# Reading a minibinder interface on a DUF5655 protein

The starting design is a 63-residue minibinder that lays two helices against a DUF5655 domain-containing protein from unclassified Acidobacteriota. Every structure and binding outcome here is computed, not measured.

Target sequence: MEIGIVRNRLTRAIAGARERTQQRRERTVTAGRAYEQFLEVVATPLARQIASSLKAEGYSFTVFTPGGGLRLANDRGRDDFIEFALDAASEPAQVVCRVSHTHGSRTLSDERPVKPHTPPDALTEEDVLAFLLDALEPWIER

Starting binder: NLDRPLTEIEQDVLAEVIDAYEKYIYWADLADYYDDDEIYYEGEHRQWQFRLKLREFQKLLAQ

Structure prediction before any mutation:
Amino acid sequence: MEIGIVRNRLTRAIAGARERTQQRRERTVTAGRAYEQFLEVVATPLARQIASSLKAEGYSFTVFTPGGGLRLANDRGRDDFIEFALDAASEPAQVVCRVSHTHGSRTLSDERPVKPHTPPDALTEEDVLAFLLDALEPWIER
Amino acid sequence: NLDRPLTEIEQDVLAEVIDAYEKYIYWADLADYYDDDEIYYEGEHRQWQFRLKLREFQKLLAQ
Repeated sequence: MEIGIVRNRLTRAIAGARERTQQRRERTVTAGRAYEQFLEVVATPLARQIASSLKAEGYSFTVFTPGGGLRLANDRGRDDFIEFALDAASEPAQVVCRVSHTHGSRTLSDERPVKPHTPPDALTEEDVLAFLLDALEPWIER
Repeated sequence: NLDRPLTEIEQDVLAEVIDAYEKYIYWADLADYYDDDEIYYEGEHRQWQFRLKLREFQKLLAQ
């Protein structure tokens, strides 16, 4: 193989690798910012409204905001909660929730997206409400 | 050679994995000292972030 062909193919490969690296860095920043805005503007206010409404009905939940997350925790124990995080490994990035519920001596847990294949900036208040109402069923159906 | 160097993307994600682990350990140690729900839940969230980031790194290495 001619040396000029090798050099040209190598140069293109290096440029492609650098572009992919830059694109990942940009996507990571963009997804993180969109997720932070989603938590602040949509998810946290809604979780606080739900916690207040649940308290009026006799269900004691508290809202916690760990760094980069949101947890709606039942006050009966540390294993009873719904928690949000960003999953940047998927394409597009998505918001995932852990749902952990104790029943007797068992703890049942699940991890699933709020809405599959949906980035944080495309999630609506209705999407989050529908998810939370479904996730809360084990506590309100007792 | 038997081993290969990490790509630049792999290096970036590994640094994120290490950062997530260090944050988890910081809050977990703090939770051992303070019996406080906010500190405890911070540690649990950081552990989950570490696992998510580790999963991303593992997927990248499998490519």

Binder helix 1 meets an arginine-rich target helix, with I9 against target R20, T21 and R24, and with D12 and E16 forming salt bridges. Binder helix 2 crosses the target's strands and loops. There Y41 lies on target F64, H45 sits beside the target's P66–G69 loop, and W48 covers the strands around target A85 and V96.

Each candidate is made from, and compared with, the incumbent, the best design so far. Residues belong to the binder unless marked as the target's.

## Y41E/Q49Y

Y41E/Q49Y is predicted to bind far worse than the starting design. Y41 rests against target F64, R71, A73 and R78, while Q49 hydrogen-bonds to the backbone of target G67. Glutamate gives up the aromatic surface, and tyrosine may crowd the loop, but the candidate has no reliable placement in which to check either idea.

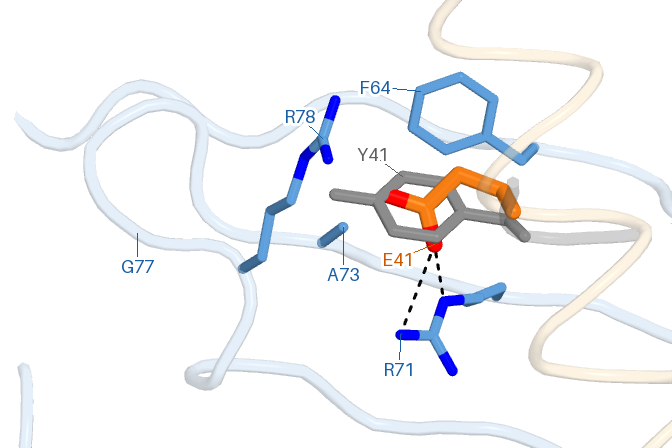
Y41E beside target F64, R71, A73 and R78, with the old side chain gray, the new one orange and target residues blue. Here and below, any dashes link polar atoms that lie close in one sampled model; only those that persist from model to model count as bonds in the text.

## I9N/H45I/R46L

I9N/H45I/R46L comes out far behind in the prediction. In the incumbent, H45 hydrogen-bonds to target E83 and the backbone of target G68 and G69, which an isoleucine side chain cannot do. The candidate also replaces I9 on the target helix and R46 against target G67. Its position is uncertain, and no single mutation can be blamed.

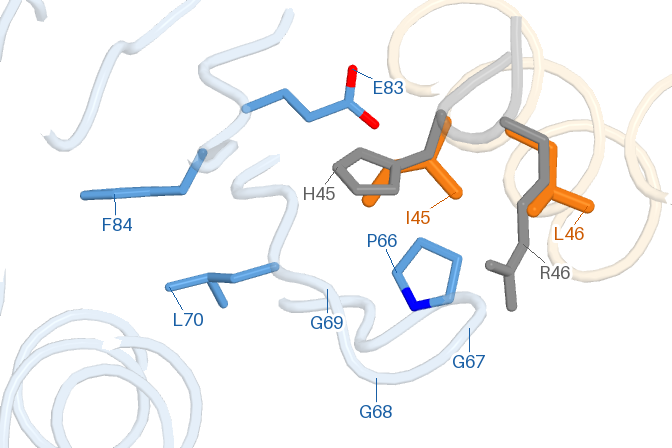
H45I and R46L near the target's P66–G69 loop and E83.

## E8N/Y41M

Predicted affinity is lower for E8N/Y41M. N8 loses the steady contact E8 has with target T21. M41 still reaches target F64 and R71 but not A73 or R78, suggesting that methionine only partly replaces the ring. Among other shifts, the salt bridge from E16 to target R24 disappears.

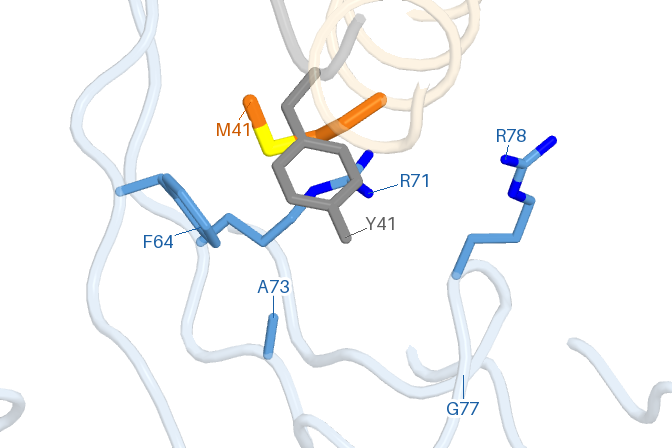
Y41M with target F64, R71, A73 and R78.

## E8P/K53D/R55Q

E8P/K53D/R55Q underperforms by a wide margin in silico. K53D looks attractive because it removes a positive charge near target R24. However, R55Q gives up a salt bridge to target E111, and proline can disturb a helix. The prediction settles on no clear arrangement, so these effects remain conjecture.

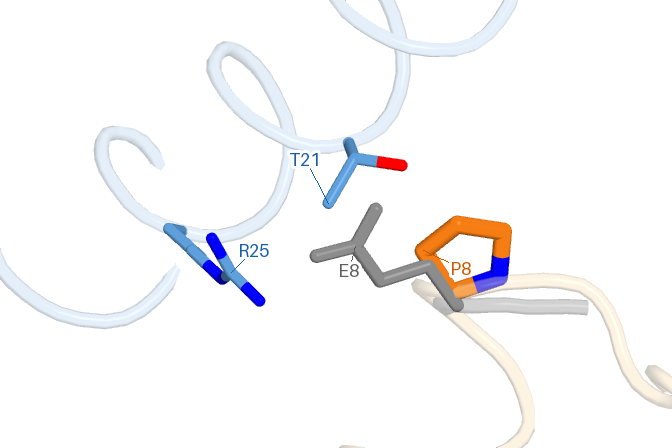
E8P near target T21 and R25, overlaid on the incumbent's pose.

## E42M/E56R

E42M/E56R is a much poorer predicted binder. M42 stays against the target loop but loses the hydrogen bond to the backbone of target G67. R56 gains a hydrogen bond to target T28 at the cost of the salt bridge with target R24. E16 loses its bridge to that arginine too, so unmatched positive charge is a plausible penalty.

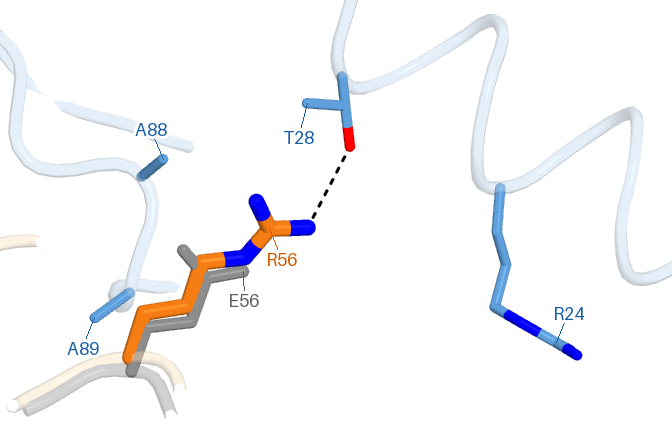
E56R among target R24, T28, A88 and A89.

## E8Q/Y40I

E8Q/Y40I is predicted to bind better and becomes the incumbent, so both mutations carry forward. Q8 keeps the contact with target T21 without the negative charge. I40 only grazes target R78, which Y40 leans on, and E56 gains contact with target A88. These modest changes do not clearly explain the gain or show which mutation supplies it.

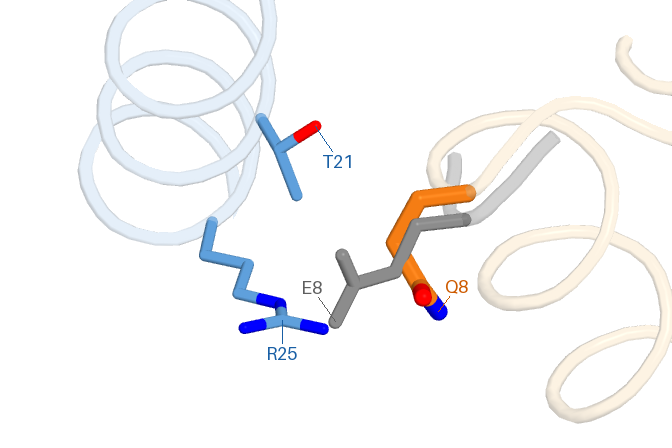
E8Q beside target T21 and R25.

## E16A/H45D/W48F

E16A/H45D/W48F falls far behind the new incumbent in the prediction. Alanine cannot keep the salt bridge from E16 to target R24. Aspartate would put a negative charge beside target E83, and phenylalanine lacks the ring NH with which W48 can hydrogen-bond to target E111. Any of these could matter, as no dependable complex emerges.

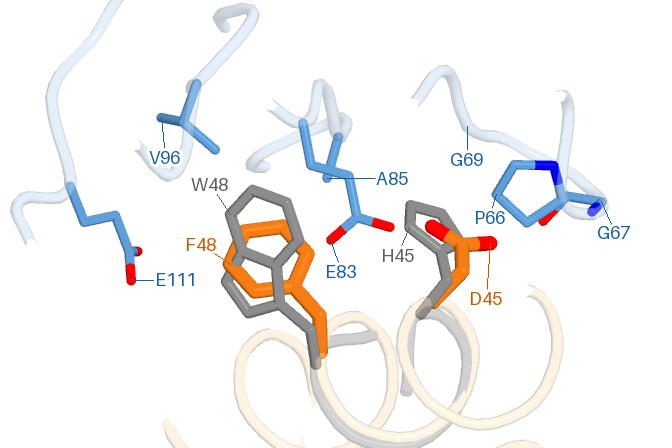
W48F and H45D on the incumbent's pose, with target P66, E83, V96 and E111.

## D37M/E38V

Predicted affinity is much lower with D37M/E38V. Both new side chains still touch target F64, but M37 meets target R78 without the salt bridge that D37 makes. The binder shifts, and helix 1 loses contacts with target T21, R24 and R25. The acidic pair may help set the position of the whole binder.

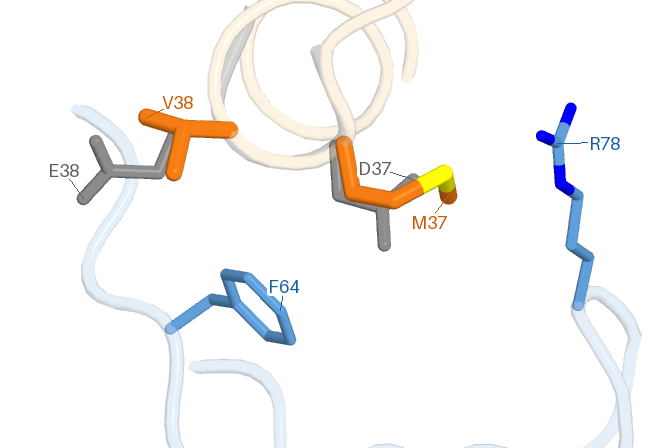
D37M and E38V with target F64 and R78.

## I40M/K53R

I40M/K53R underperforms in silico. Locally it looks reasonable: M40 makes fuller contact with target R78, and R53 brushes target L86, whereas K53 sits near the like-charged target R24. Elsewhere, though, Y41 loses target R78, E56 loses target A88, and K59 loses a hydrogen bond to target A89. A contact gained at one position may cost a neighbor its own.

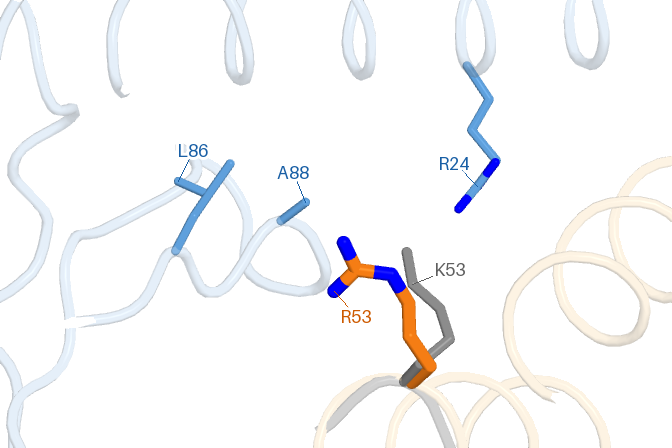
K53R near target R24, L86 and A88.

## E38F/W48I

E38F/W48I is predicted to bind far worse. W48 spreads across target E83–A85, V96–R98 and E111, a surface that compact, branched isoleucine is unlikely to cover. E38F also adds bulk where the binder meets target F64. The candidate cannot be placed with confidence, so its contacts are unknown.

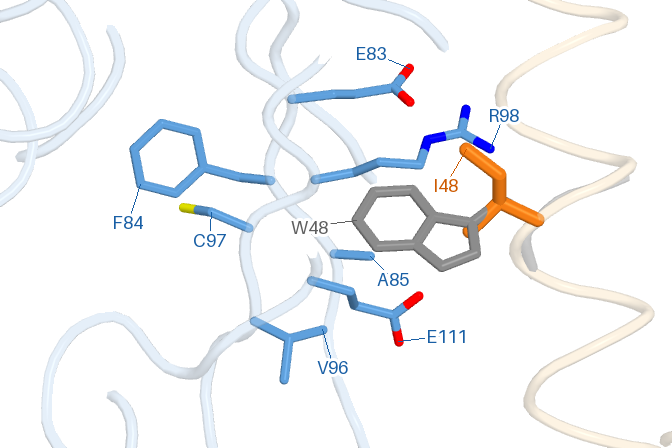
W48I superimposed on the incumbent's pose, against target E83–A85, V96–R98 and E111.

## E42S/K59I

E42S/K59I makes a far poorer predicted binder. Short S42 hardly reaches target P66 and G67, and I59 touches target A89 without the hydrogen bond that K59 offers. Both positions thus give up bonds to the target backbone. New contacts appear, including a salt bridge from E16 to target R25, but Q8, I9 and D12 each lose a contact with the target helix.

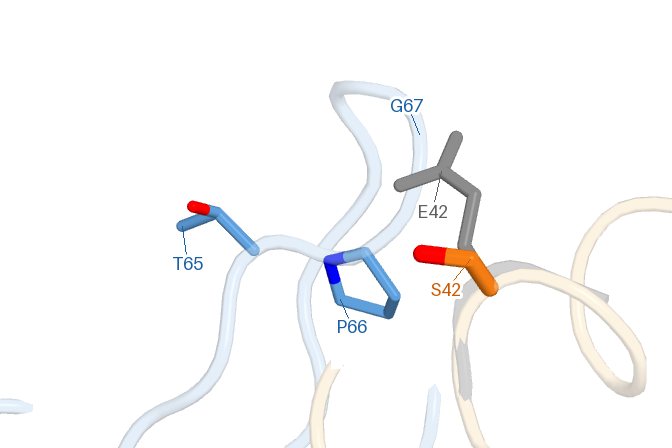
E42S beside target T65, P66 and G67.

## Q8N/H45M

With Q8N/H45M, predicted affinity drops sharply. Asparagine shortens the side chain facing target T21. Methionine roughly matches histidine in size but cannot reproduce its hydrogen bonds to target G68 and E83. As with the candidates carrying H45I and H45D, the binding mode is unresolved, which suggests that the polar ring matters.

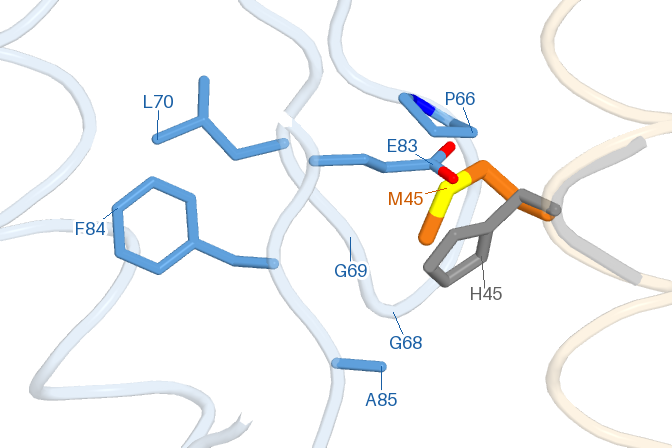
H45M laid onto the incumbent's pose, near target P66, G68, G69 and E83.

## D12W/I40W

D12W/I40W comes out a long way behind in the prediction. D12W removes the charge that pairs with target R25, and I40W puts a large ring where isoleucine only skims target R78. Lost charge pairing and crowding are both possible causes, with no trustworthy pose to separate them.

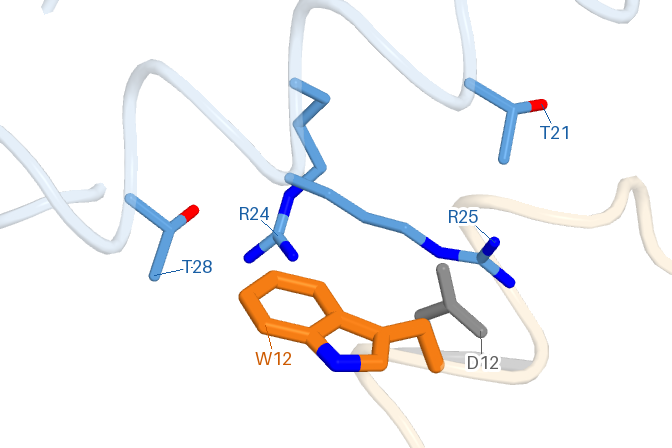
D12W on the incumbent's pose, with target T21, R24, R25 and T28.

## E38A/E42N

E38A/E42N underperforms heavily in silico. Alanine offers target F64 less surface than E38 does, and asparagine may be too short to reach the backbone of target G67 as E42 does. Both readings rest on the incumbent's contacts, since the candidate finds no convincing position.

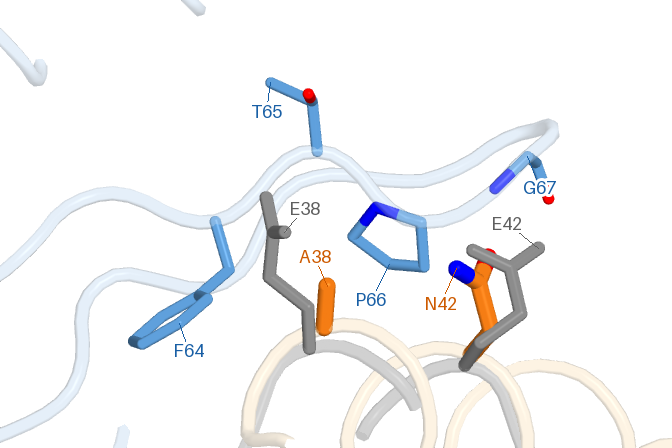
E42N and E38A overlaid on the incumbent's pose, along target F64–G67.

## D12S/W48F

D12S/W48F is a poorer predicted binder. S12 holds target R25 by a hydrogen bond in place of a salt bridge. F48 stays on the strands but loses target F84 and C97, along with the hydrogen bond to target E111. A smaller ring seems to do part of tryptophan's job, so the steeper fall of E16A/H45D/W48F probably involves its other mutations.

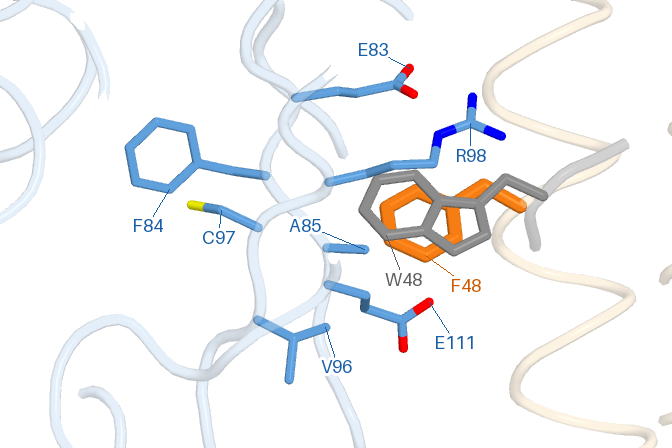
W48F against target E83–A85, V96–R98 and E111.

## D3F/Y33D/R46K

D3F/Y33D/R46K outperforms the incumbent in silico, and all three mutations carry forward. Where R46 simply rests against target G67, K46 hydrogen-bonds to its backbone, a good match between an amino group and an exposed glycine loop. Meanwhile K59 loses its bond to target A89. Positions 3 and 33 have no lasting target contact before or after, but they could act through the binder's fold, so K46 cannot take sole credit.

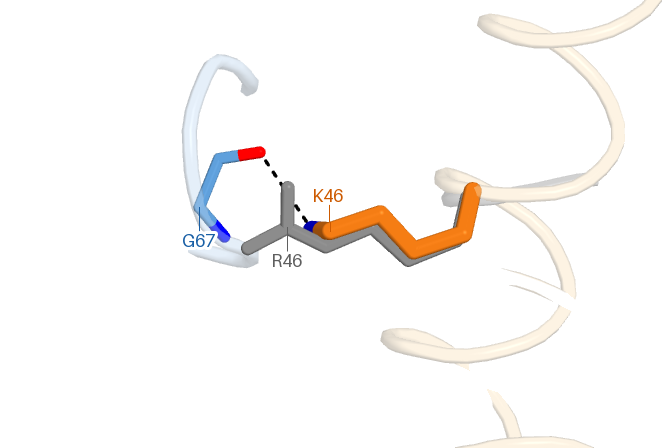
R46K beside target G67.

## D12Y/E44D/W48M

D12Y/E44D/W48M is predicted to bind much worse than this incumbent. Tyrosine removes the charge facing target R25, aspartate shortens the reach toward target R71, and methionine replaces the broad ring on the target strands with a flexible chain. No well-defined complex results, and each mutation's share of the loss is unknown.

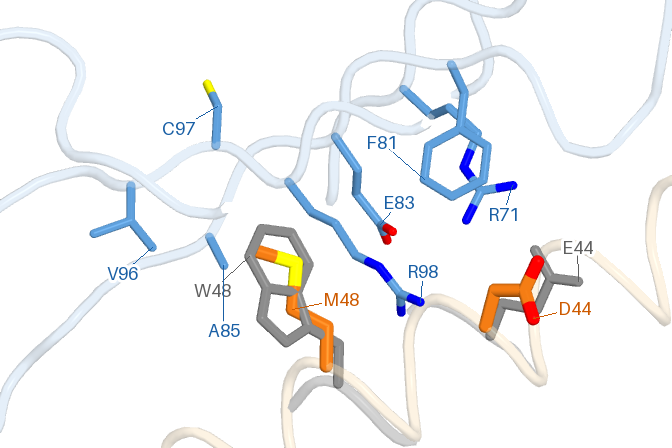
W48M and E44D on the incumbent's pose, with target R71, E83, V96 and R98.

## I9E/E42Y

Predicted affinity is far lower for I9E/E42Y. I9 nestles against target R20, T21 and R24, whereas E9 only brushes target T21. Despite the nearby positive charges, this spot seems to favor nonpolar contact with the arginine stems. Y42 lies against target P66 and G67, but both position 42 and Q49 lose their hydrogen bonds to that glycine.

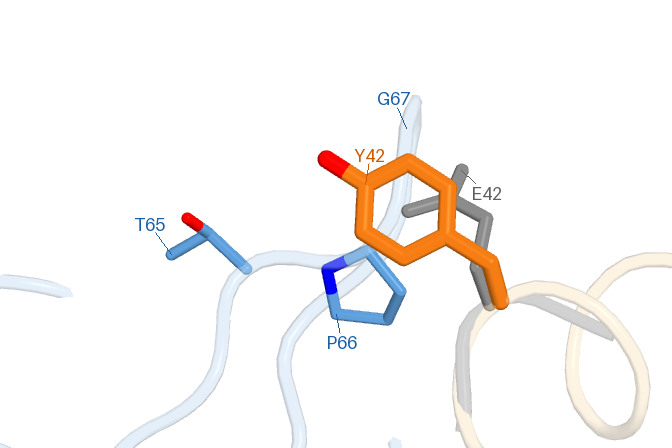
E42Y with target T65, P66 and G67.

## The resulting design: D3F/E8Q/Y33D/Y40I/R46K

The best design overall combines E8Q/Y40I with D3F/Y33D/R46K. It is predicted to bind far better than the starting design, and its interface is modelled with confidence.

Final binder: NLFRPLTQIEQDVLAEVIDAYEKYIYWADLADDYDDDEIIYEGEHKQWQFRLKLREFQKLLAQ

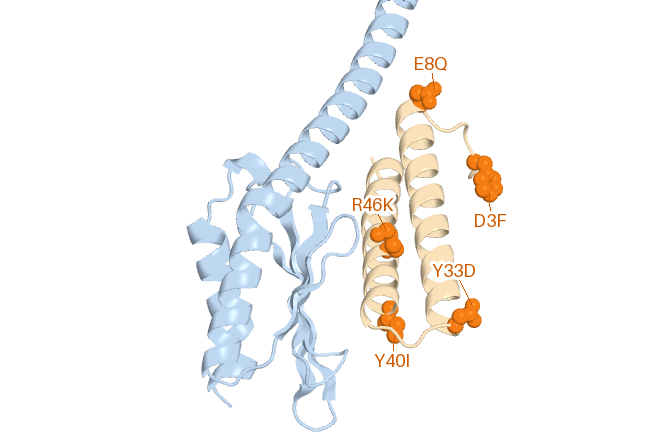
The final complex, with the target pale blue, the binder pale orange and side chains that differ from the start as orange spheres.

## What this target wants from a binder

Every candidate carries several mutations, so preferences at single positions are inferences. On helix 2, the predictions favor ring side chains: Y41 against target F64, R71 and R78, H45 between the target's glycine loop and E83, and W48 across the target strands. They also favor polar side chains that reach the backbone of target G67, as E42, K46 and Q49 do.

Around this center, the favored design pairs acids with arginines: D12 with target R25, E16 and E56 with target R24, D35 and D37 with target R78, and E44 with target R71. Nonpolar I9 holds against the target helix, and E38 lies on target F64. Glutamine at 8 and isoleucine at 40 are favored as a pair.

The predictions argue against shrinking W48, replacing H45 or Y41, making position 9 polar, or trading salt bridges and backbone hydrogen bonds for hydrophobic bulk.